# Mutating a minibinder against ribosomal protein eL18

An arginine, the first of four consecutive basic residues, marks a strongly positive site on the target, large ribosomal subunit protein eL18 from the TACK group of archaea. A helical minibinder of 67 residues was modelled against this site. All structures were computed, and effects on binding were inferred from their interface scores rather than measured.

Target: MPRKKITKTNPLLIEIAEKLSGRRKAGLWRKVRERILKPRRKRAEVNLWKLNKLTQPKETVVVPGVVLGHGTLDHPITVAALKFTRKARDKIMKSGGEALEILELYDRNPKGSNVKIIV

Starting binder: DEEEDEELFYENLDDLYDLIDEFEDEEIRDYLYDYMRDRARIIKENGAYYLSDYFYEDMINLIKKFQ

The two are predicted to dock like this:
Amino acid sequence: MPRKKITKTNPLLIEIAEKLSGRRKAGLWRKVRERILKPRRKRAEVNLWKLNKLTQPKETVVVPGVVLGHGTLDHPITVAALKFTRKARDKIMKSGGEALEILELYDRNPKGSNVKIIV
Amino acid sequence: DEEEDEELFYENLDDLYDLIDEFEDEEIRDYLYDYMRDRARIIKENGAYYLSDYFYEDMINLIKKFQ
């Protein structure tokens, strides 16, 4: 029995993959595209405690997957991700940061300058 | 809907983390974290998000045994 397919029928993923497509895209955005197109089981799952550990105030990061709300976030960061849980979004906003869609960040920063990928 | 089930799965994980965090005993918290992560990994690896409510109830029943 073949395994059930999980990805590539999601309209949001298709839209992101199409917009980030192209050999002239910045390396950051090509890497983000590659990671979100992985099977669901291989996509990033990042809790806030890890974001807190790996970032400094006012940094910008992309999580090519889901951001979960476990742990604390004690400084403002801009985070783009495929999904945020309600608790994750609330904590990011309360810390003075932003929770963005991936394409929102791309529109602001198509070159991907000063952006980290955290997985 | 698979997308809705996946969303519920991650919301349930957040809620379960909060419940486990209420334990003062670090050994109990670590045991429950490890158990939860193993069960969550199995669901994710098999794409079995339709089991999210069963997983949540199973974790709640386990947590109650330590309270």

The binder's acidic first helix ran past the target's Arg40, Lys83, Arg86 and Lys87. Each mutant was built from, and compared with, the best design so far, initially the starting binder. Mutated positions always belong to the binder.

## E3Q and E11L

With E3Q and E11L, the modelled interface deteriorated sharply, and no reliable pose emerged. Glu3 had formed salt bridges with the target's Arg40 and Lys83, and Glu11 with its Arg86. Removing both charges plausibly weakened the attraction to this basic surface.

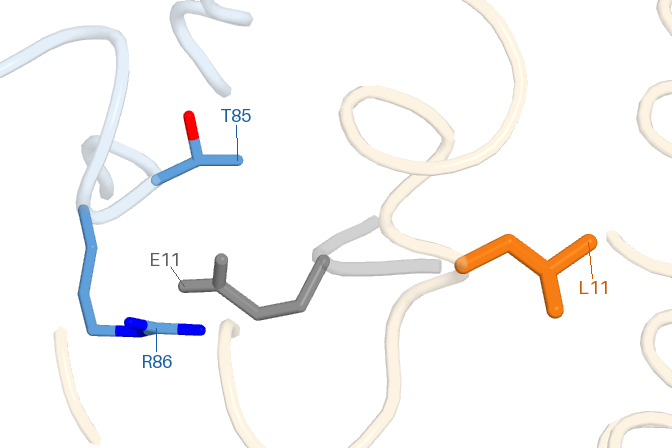
E11L overlaid on the earlier pose near Thr85 and Arg86, with the old side chain gray, the new one orange and target residues blue. Here and below, any dashes link polar atoms that lie close in one sampled model; a bond that most other predictions lack is treated as absent in the text.

## R37H and G47D

The mutant carrying R37H and G47D scored above the starting binder and became the best design so far. Loop residue Gly47 had lacked a steady contact, whereas Asp47 formed a salt bridge with the target's Arg40. That pairing was the likeliest contributor, although R37H, which made no lasting contact, also removed positive charge.

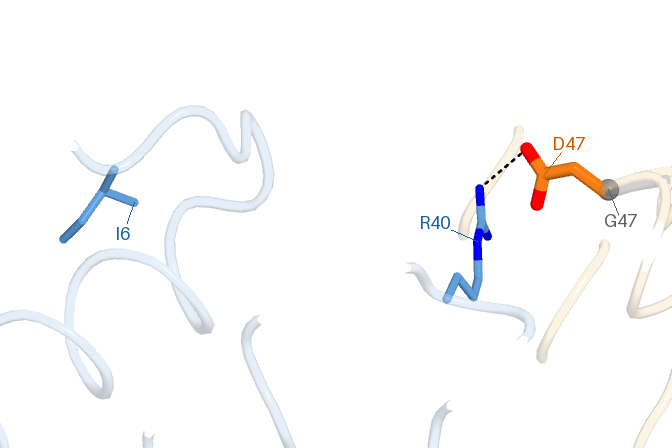
G47D with the target's Ile6 and Arg40.

## E3P, E6I and D47K

Together, E3P, E6I and D47K were expected to reduce affinity greatly. Pro3 rested against the target's Thr9 in place of polar bonds to Asn10 and Lys83. Ile6 still touched Arg40 but could not pair with it or Lys83, and Lys47 found no partner. The binder's Glu2 also lost its Arg40 bridge, suggesting that the basic patch was left short of counter-charges.

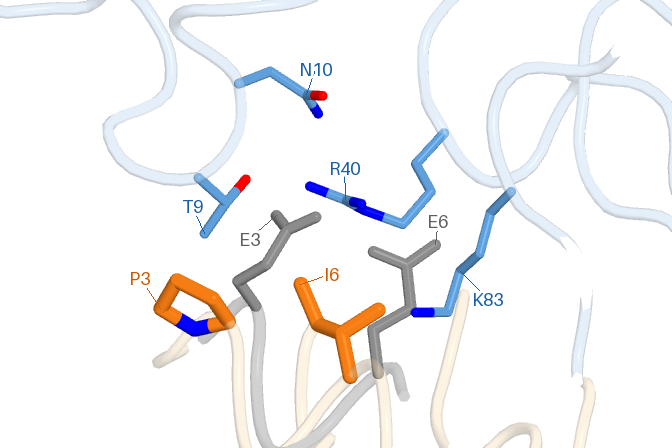
E6I and E3P with the target's Thr9, Asn10, Arg40 and Lys83.

## E7D, L8E and F66Y

Combining E7D, L8E and F66Y improved the modelled interface, and all three were kept. Asp7, in the first helix, paired with the target's Lys83, which the longer Glu7 had not steadily done. Positions 8 and 66 stayed out of contact, though the added charge of Glu8 may have helped from a distance.

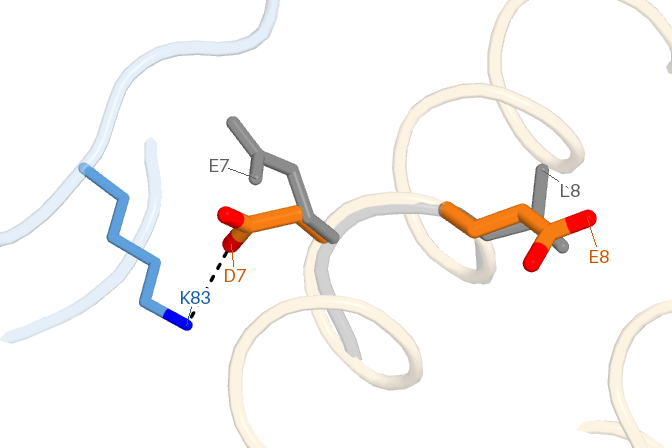
E7D and L8E with the target's Lys83.

## D14Y and K44R

The D14Y and K44R mutant was far inferior by the score and could not be placed confidently. Asp14 had lain against the target's Gly69, Thr85 and Lys87, hydrogen bonding to the Gly69 backbone and to Thr85. A tyrosine ring may have been too bulky there. Lys44, in the second helix, had paired with the target's Glu45, so two contact points were altered at once.

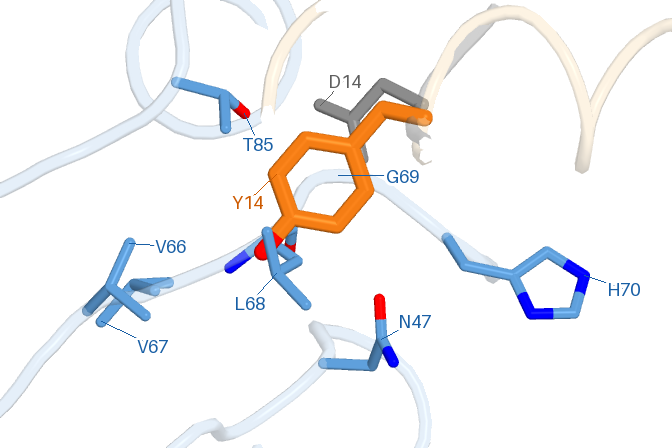
D14Y overlaid on the earlier pose among target residues including Leu68, Gly69, His70 and Thr85.

## E6S and D14Q

With E6S and D14Q, the binder was predicted to bind much more weakly. Ser6 offered one hydrogen bond to the target's Lys83 where Glu6 had bridged both Arg40 and Lys83. Gln14 preserved the aspartate's contacts, but the binder's neighbouring Asp15 lost its bridge to Lys87. New salt bridges near the binder's N-terminus apparently did not offset the two missing charges.

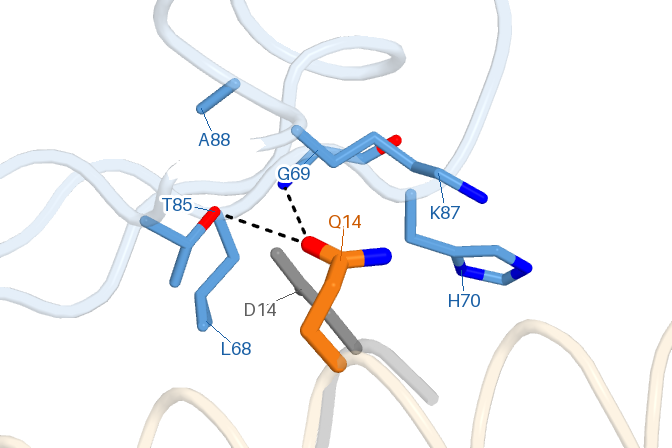
D14Q with the target's Gly69, Thr85, Lys87 and their neighbours.

## D14N and E57D

Pairing D14N with E57D gave a mutant that scored far below the best design so far. Asn14 retained the aspartate's contacts and added a hydrogen bond from its backbone to the target's Lys87, while position 57 remained out of contact. The contacts did not explain the drop, though lost negative charge beside Lys87 might.

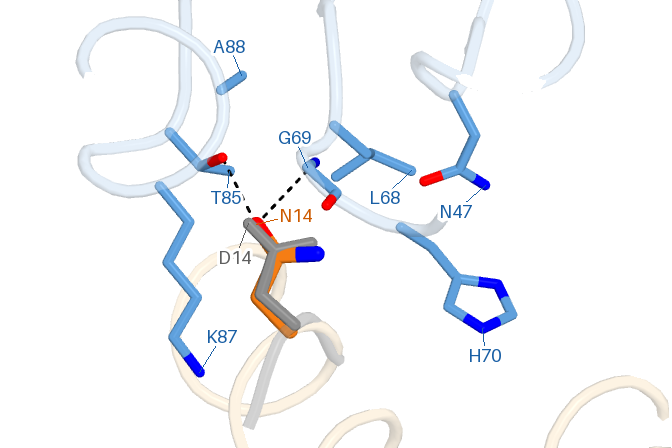
D14N with target residues including Gly69, Thr85 and Lys87.

## Y17F and Y33N

After Y17F and Y33N, the modelled interface deteriorated severely, leaving no trustworthy pose. Both tyrosines had leaned on the target's His70. One lost its hydroxyl and the other its ring, and their effects could not be separated.

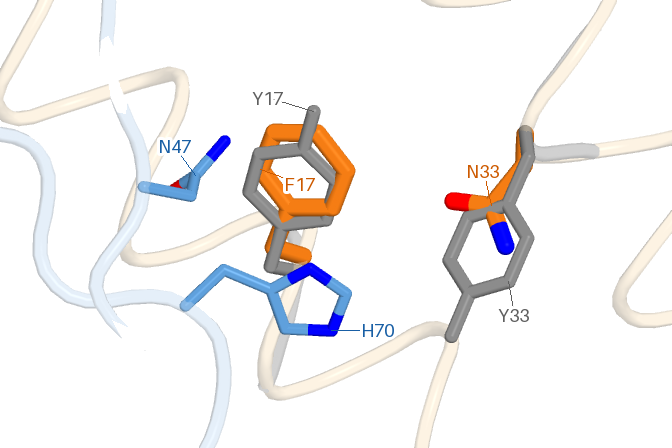
Y17F and Y33N overlaid on the earlier pose near the target's Asn47 and His70.

## D7S, D14N and E26Q

The combination of D7S, D14N and E26Q was inferior by the score. Ser7 reduced the salt bridge with the target's Lys83 to a hydrogen bond, and Gln26 made no contact. Asn14 kept its hydrogen bonds and, along with the binder's Leu13, gained packing against the target's Leu68. That packing may explain why the decline was milder than for the previous Asn14 mutant, despite three fewer acidic groups.

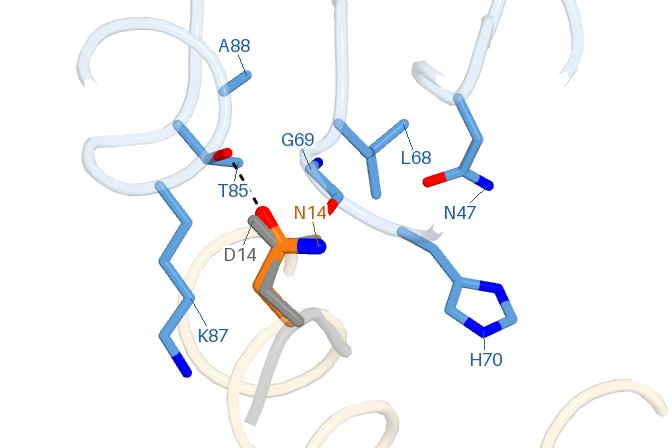
D14N with target residues including Leu68, Gly69, Thr85 and Lys87.

## E11N and K44W

A large reduction in affinity was expected from E11N and K44W. Asn11 maintained the glutamate's contacts with the target's Thr85 and Arg86, though without its charge. Trp44 traded the Glu45 salt bridge for a hydrogen bond and lost the bonds to the target backbone at Arg41 and Arg43. A rigid indole seemed a poor substitute for lysine's flexible, charged amine.

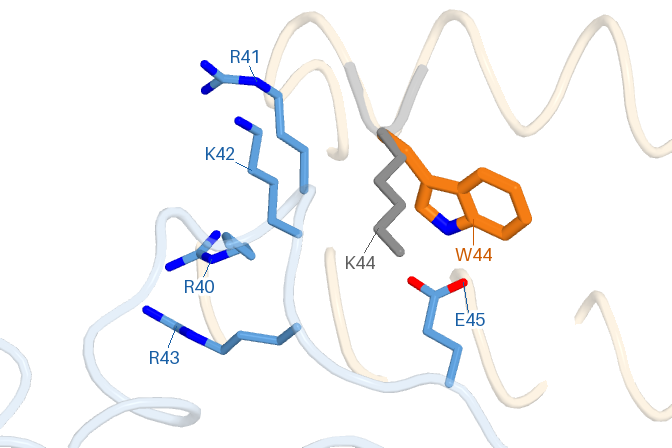
K44W with the target's Arg40 to Arg43 and Glu45.

## D14E and D47S

The mutant with D14E and D47S scored well below the best design so far. Glu14 kept the existing contacts and also reached the backbone of the target's Lys87, but Ser47 gave up the Arg40 bridge. The binder's Glu3, Tyr33 and Lys44 each lost a contact too, perhaps because the longer side chain or the released loop shifted the fit.

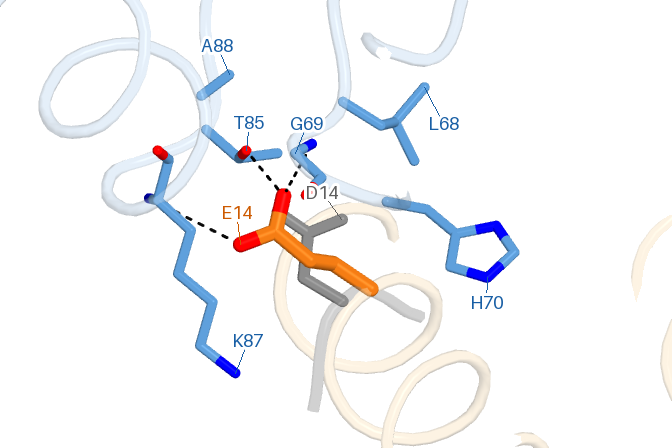
D14E with target residues including Gly69, Thr85 and Lys87.

## D14M and D18W

Introducing D14M and D18W produced a far inferior score and no dependable pose. Asp18 had formed a salt bridge with the target's Lys87, one helical turn from the hydrogen bonds of Asp14. Two large, mostly nonpolar side chains probably suited this polar patch poorly.

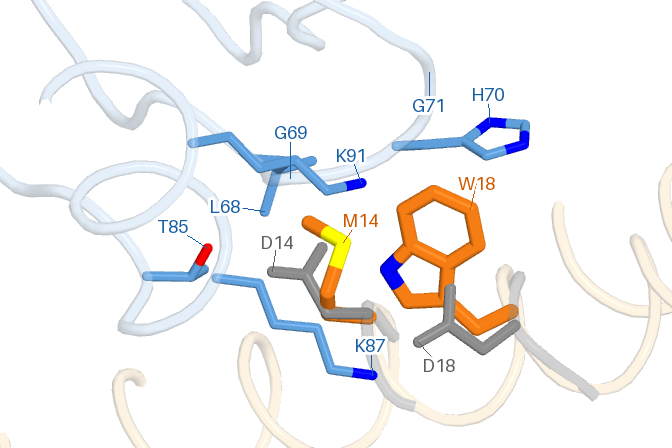
D14M and D18W overlaid on the earlier pose near target residues including Gly69, Thr85, Lys87 and Lys91.

## D14E and K44R

Although D14E and K44R both conserved charge, the mutant was predicted to bind far more weakly. Glu14 reproduced the aspartate's contacts. Arg44 still paired with the target's Glu45 but lost the backbone hydrogen bonds at Arg41 and Arg43. Side-chain length and shape therefore seemed to matter at one or both positions.

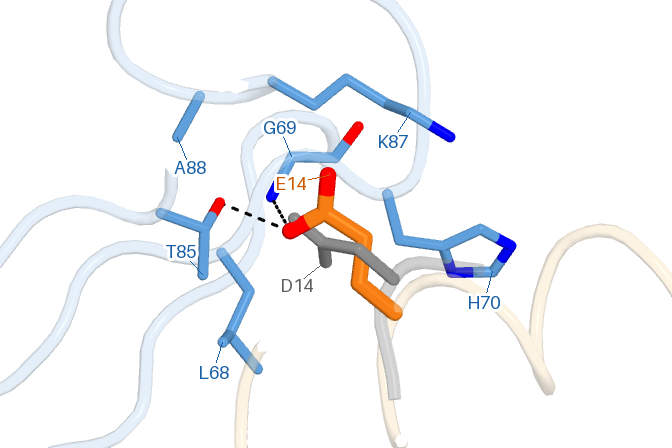
D14E among the target's Leu68, Gly69, His70, Thr85, Lys87 and Ala88.

## E6L and Y49E

The modelled interface deteriorated with E6L and Y49E. Leu6 stayed against the target's Arg40 but forfeited the bridges to it and to Lys83. Loop residue Glu49 exchanged tyrosine's packing on Arg40 for a salt bridge, while the binder's Glu2 and Lys44 lost contacts. Relocating the charge apparently could not replace an acid that reached two basic partners.

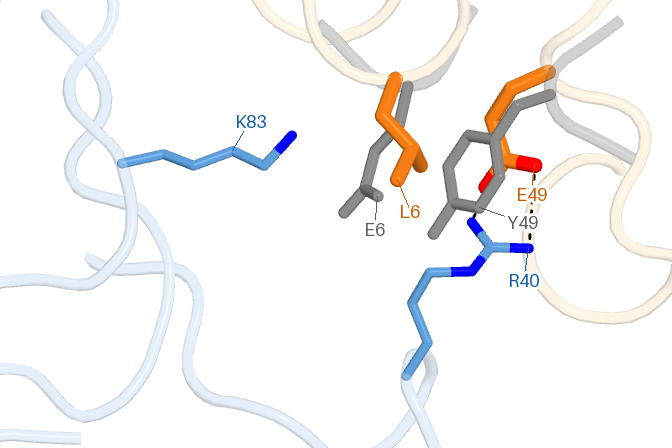
E6L and Y49E with the target's Arg40 and Lys83.

## D1S and Y33I

D1S and Y33I were together expected to enhance affinity, and both were carried forward. Position 1 had no steady partner before or after, and Ile33, in the second helix, lost the tyrosine's contact with the target's His70. The contacts left the gain unexplained, but showed that this ring was dispensable in the model.

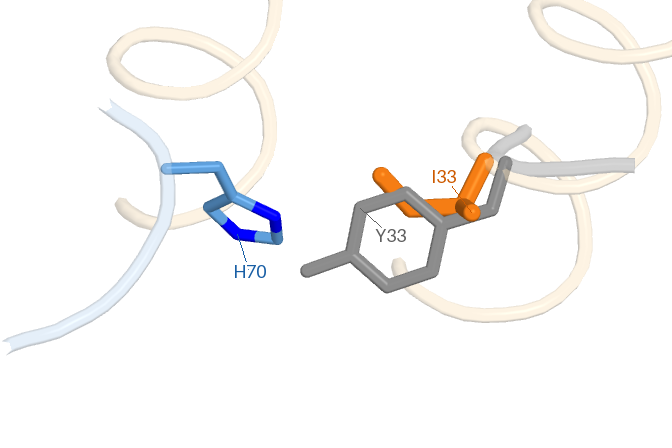
Y33I with the target's His70.

## D14A and D18N

With D14A and D18N, the binder scored far below the best design so far, and its pose became uncertain. Alanine could not supply the side-chain hydrogen bonds of Asp14 to the target's Gly69 and Thr85, and asparagine could not form a salt bridge with Lys87. Less bulk appeared to be no remedy when these polar links were removed.

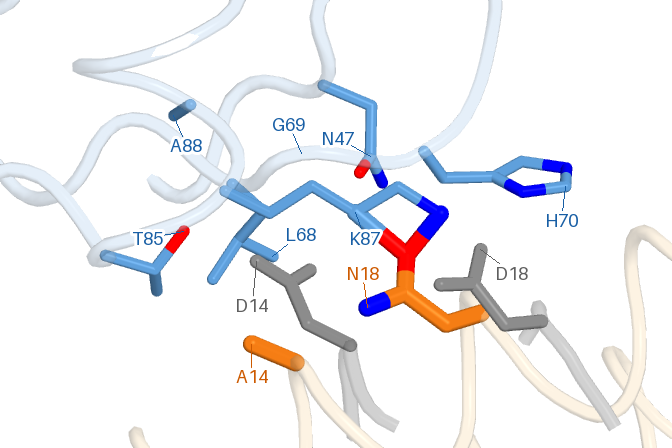
D14A and D18N overlaid on the earlier pose near target residues including Gly69, Thr85 and Lys87.

## E2D and S52K

The E2D and S52K mutant was superior by the score and became the best design so far. Asp2 kept the salt bridge to the target's Arg40 but lost a backbone hydrogen bond, and Lys52 made no contact. Farther along, the binder's Tyr17 gained a hydrogen bond to the target's Asn47, and Asp14 settled against Gly69, hinting at a better-seated first helix.

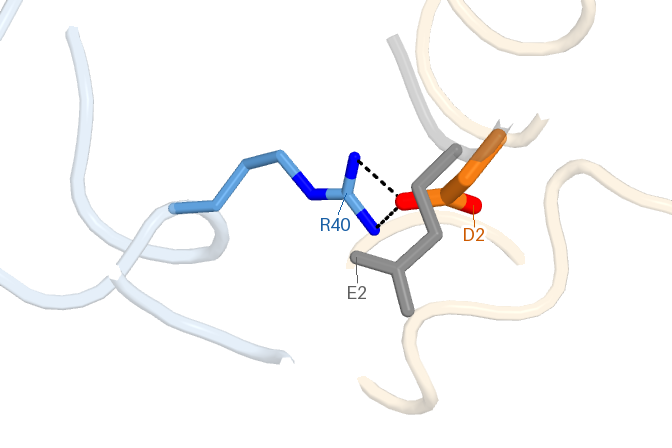
E2D with the target's Arg40.

## E3R and Y49D

Much weaker binding was predicted for E3R and Y49D. Arg3 lost the hydrogen bond to the target's Asn10, only grazing it and Pro11, and brought positive charge toward a basic surface. Asp49 abandoned the packing on Arg40 without gaining a bridge, and the binder's Lys44 lost its contacts with the target's Arg41 and Arg43.

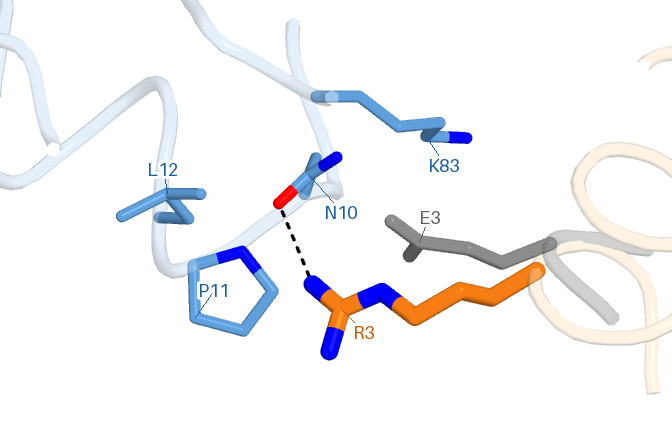
E3R with the target's Asn10, Pro11, Leu12 and Lys83.

## The resulting design

The best design overall carried D1S, E2D, E7D, L8E, Y33I, R37H, G47D, S52K and F66Y. Its interface was confidently modelled and scored far above that of the starting binder.

Final binder: SDEEDEDEFYENLDDLYDLIDEFEDEEIRDYLIDYMHDRARIIKENDAYYLKDYFYEDMINLIKKYQ

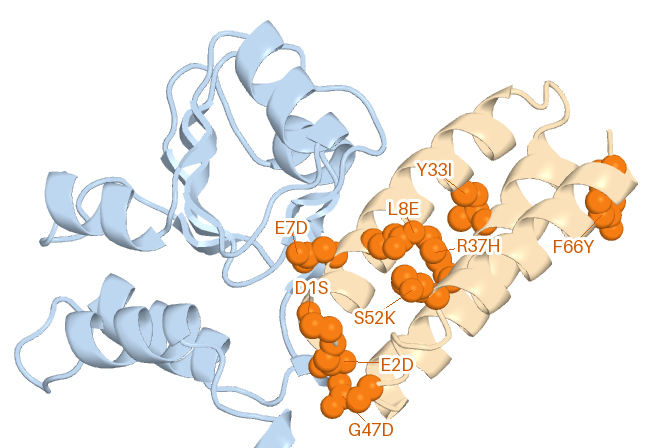
The final complex, with the target pale blue, the binder pale orange and side chains that differ from the start as orange spheres.

## What the target wants

The predictions favored acidic side chains facing the target's basic residues: binder Asp2, Glu6 and Asp47 for Arg40, Glu6 and Asp7 for Lys83, Glu11 for Arg86, and Asp15 and Asp18 for Lys87. They also favored the short, charged Asp14 against the target's Gly69 and Thr85, and Lys44 for Glu45 and the nearby backbone. Every mutant altering either residue scored lower, although none changed it alone.

Tyrosines supplied packing, with binder Tyr10 on the target's Glu45, Val66 and Leu68, Tyr17 on His70 and Tyr49 on Arg40. The binder's Glu3 and Asp21 added hydrogen bonds to the target's Asn10 and His70. Positions 10, 15 and 21 were never varied, so their roles rested on contacts alone.

The predictions argued against neutralizing or reversing the contacting acids, adding bulk at positions 14, 18 or 44, and trading Tyr49 for an acid. Even charge-conserving mutations called for caution where a side chain bonded to the target's backbone.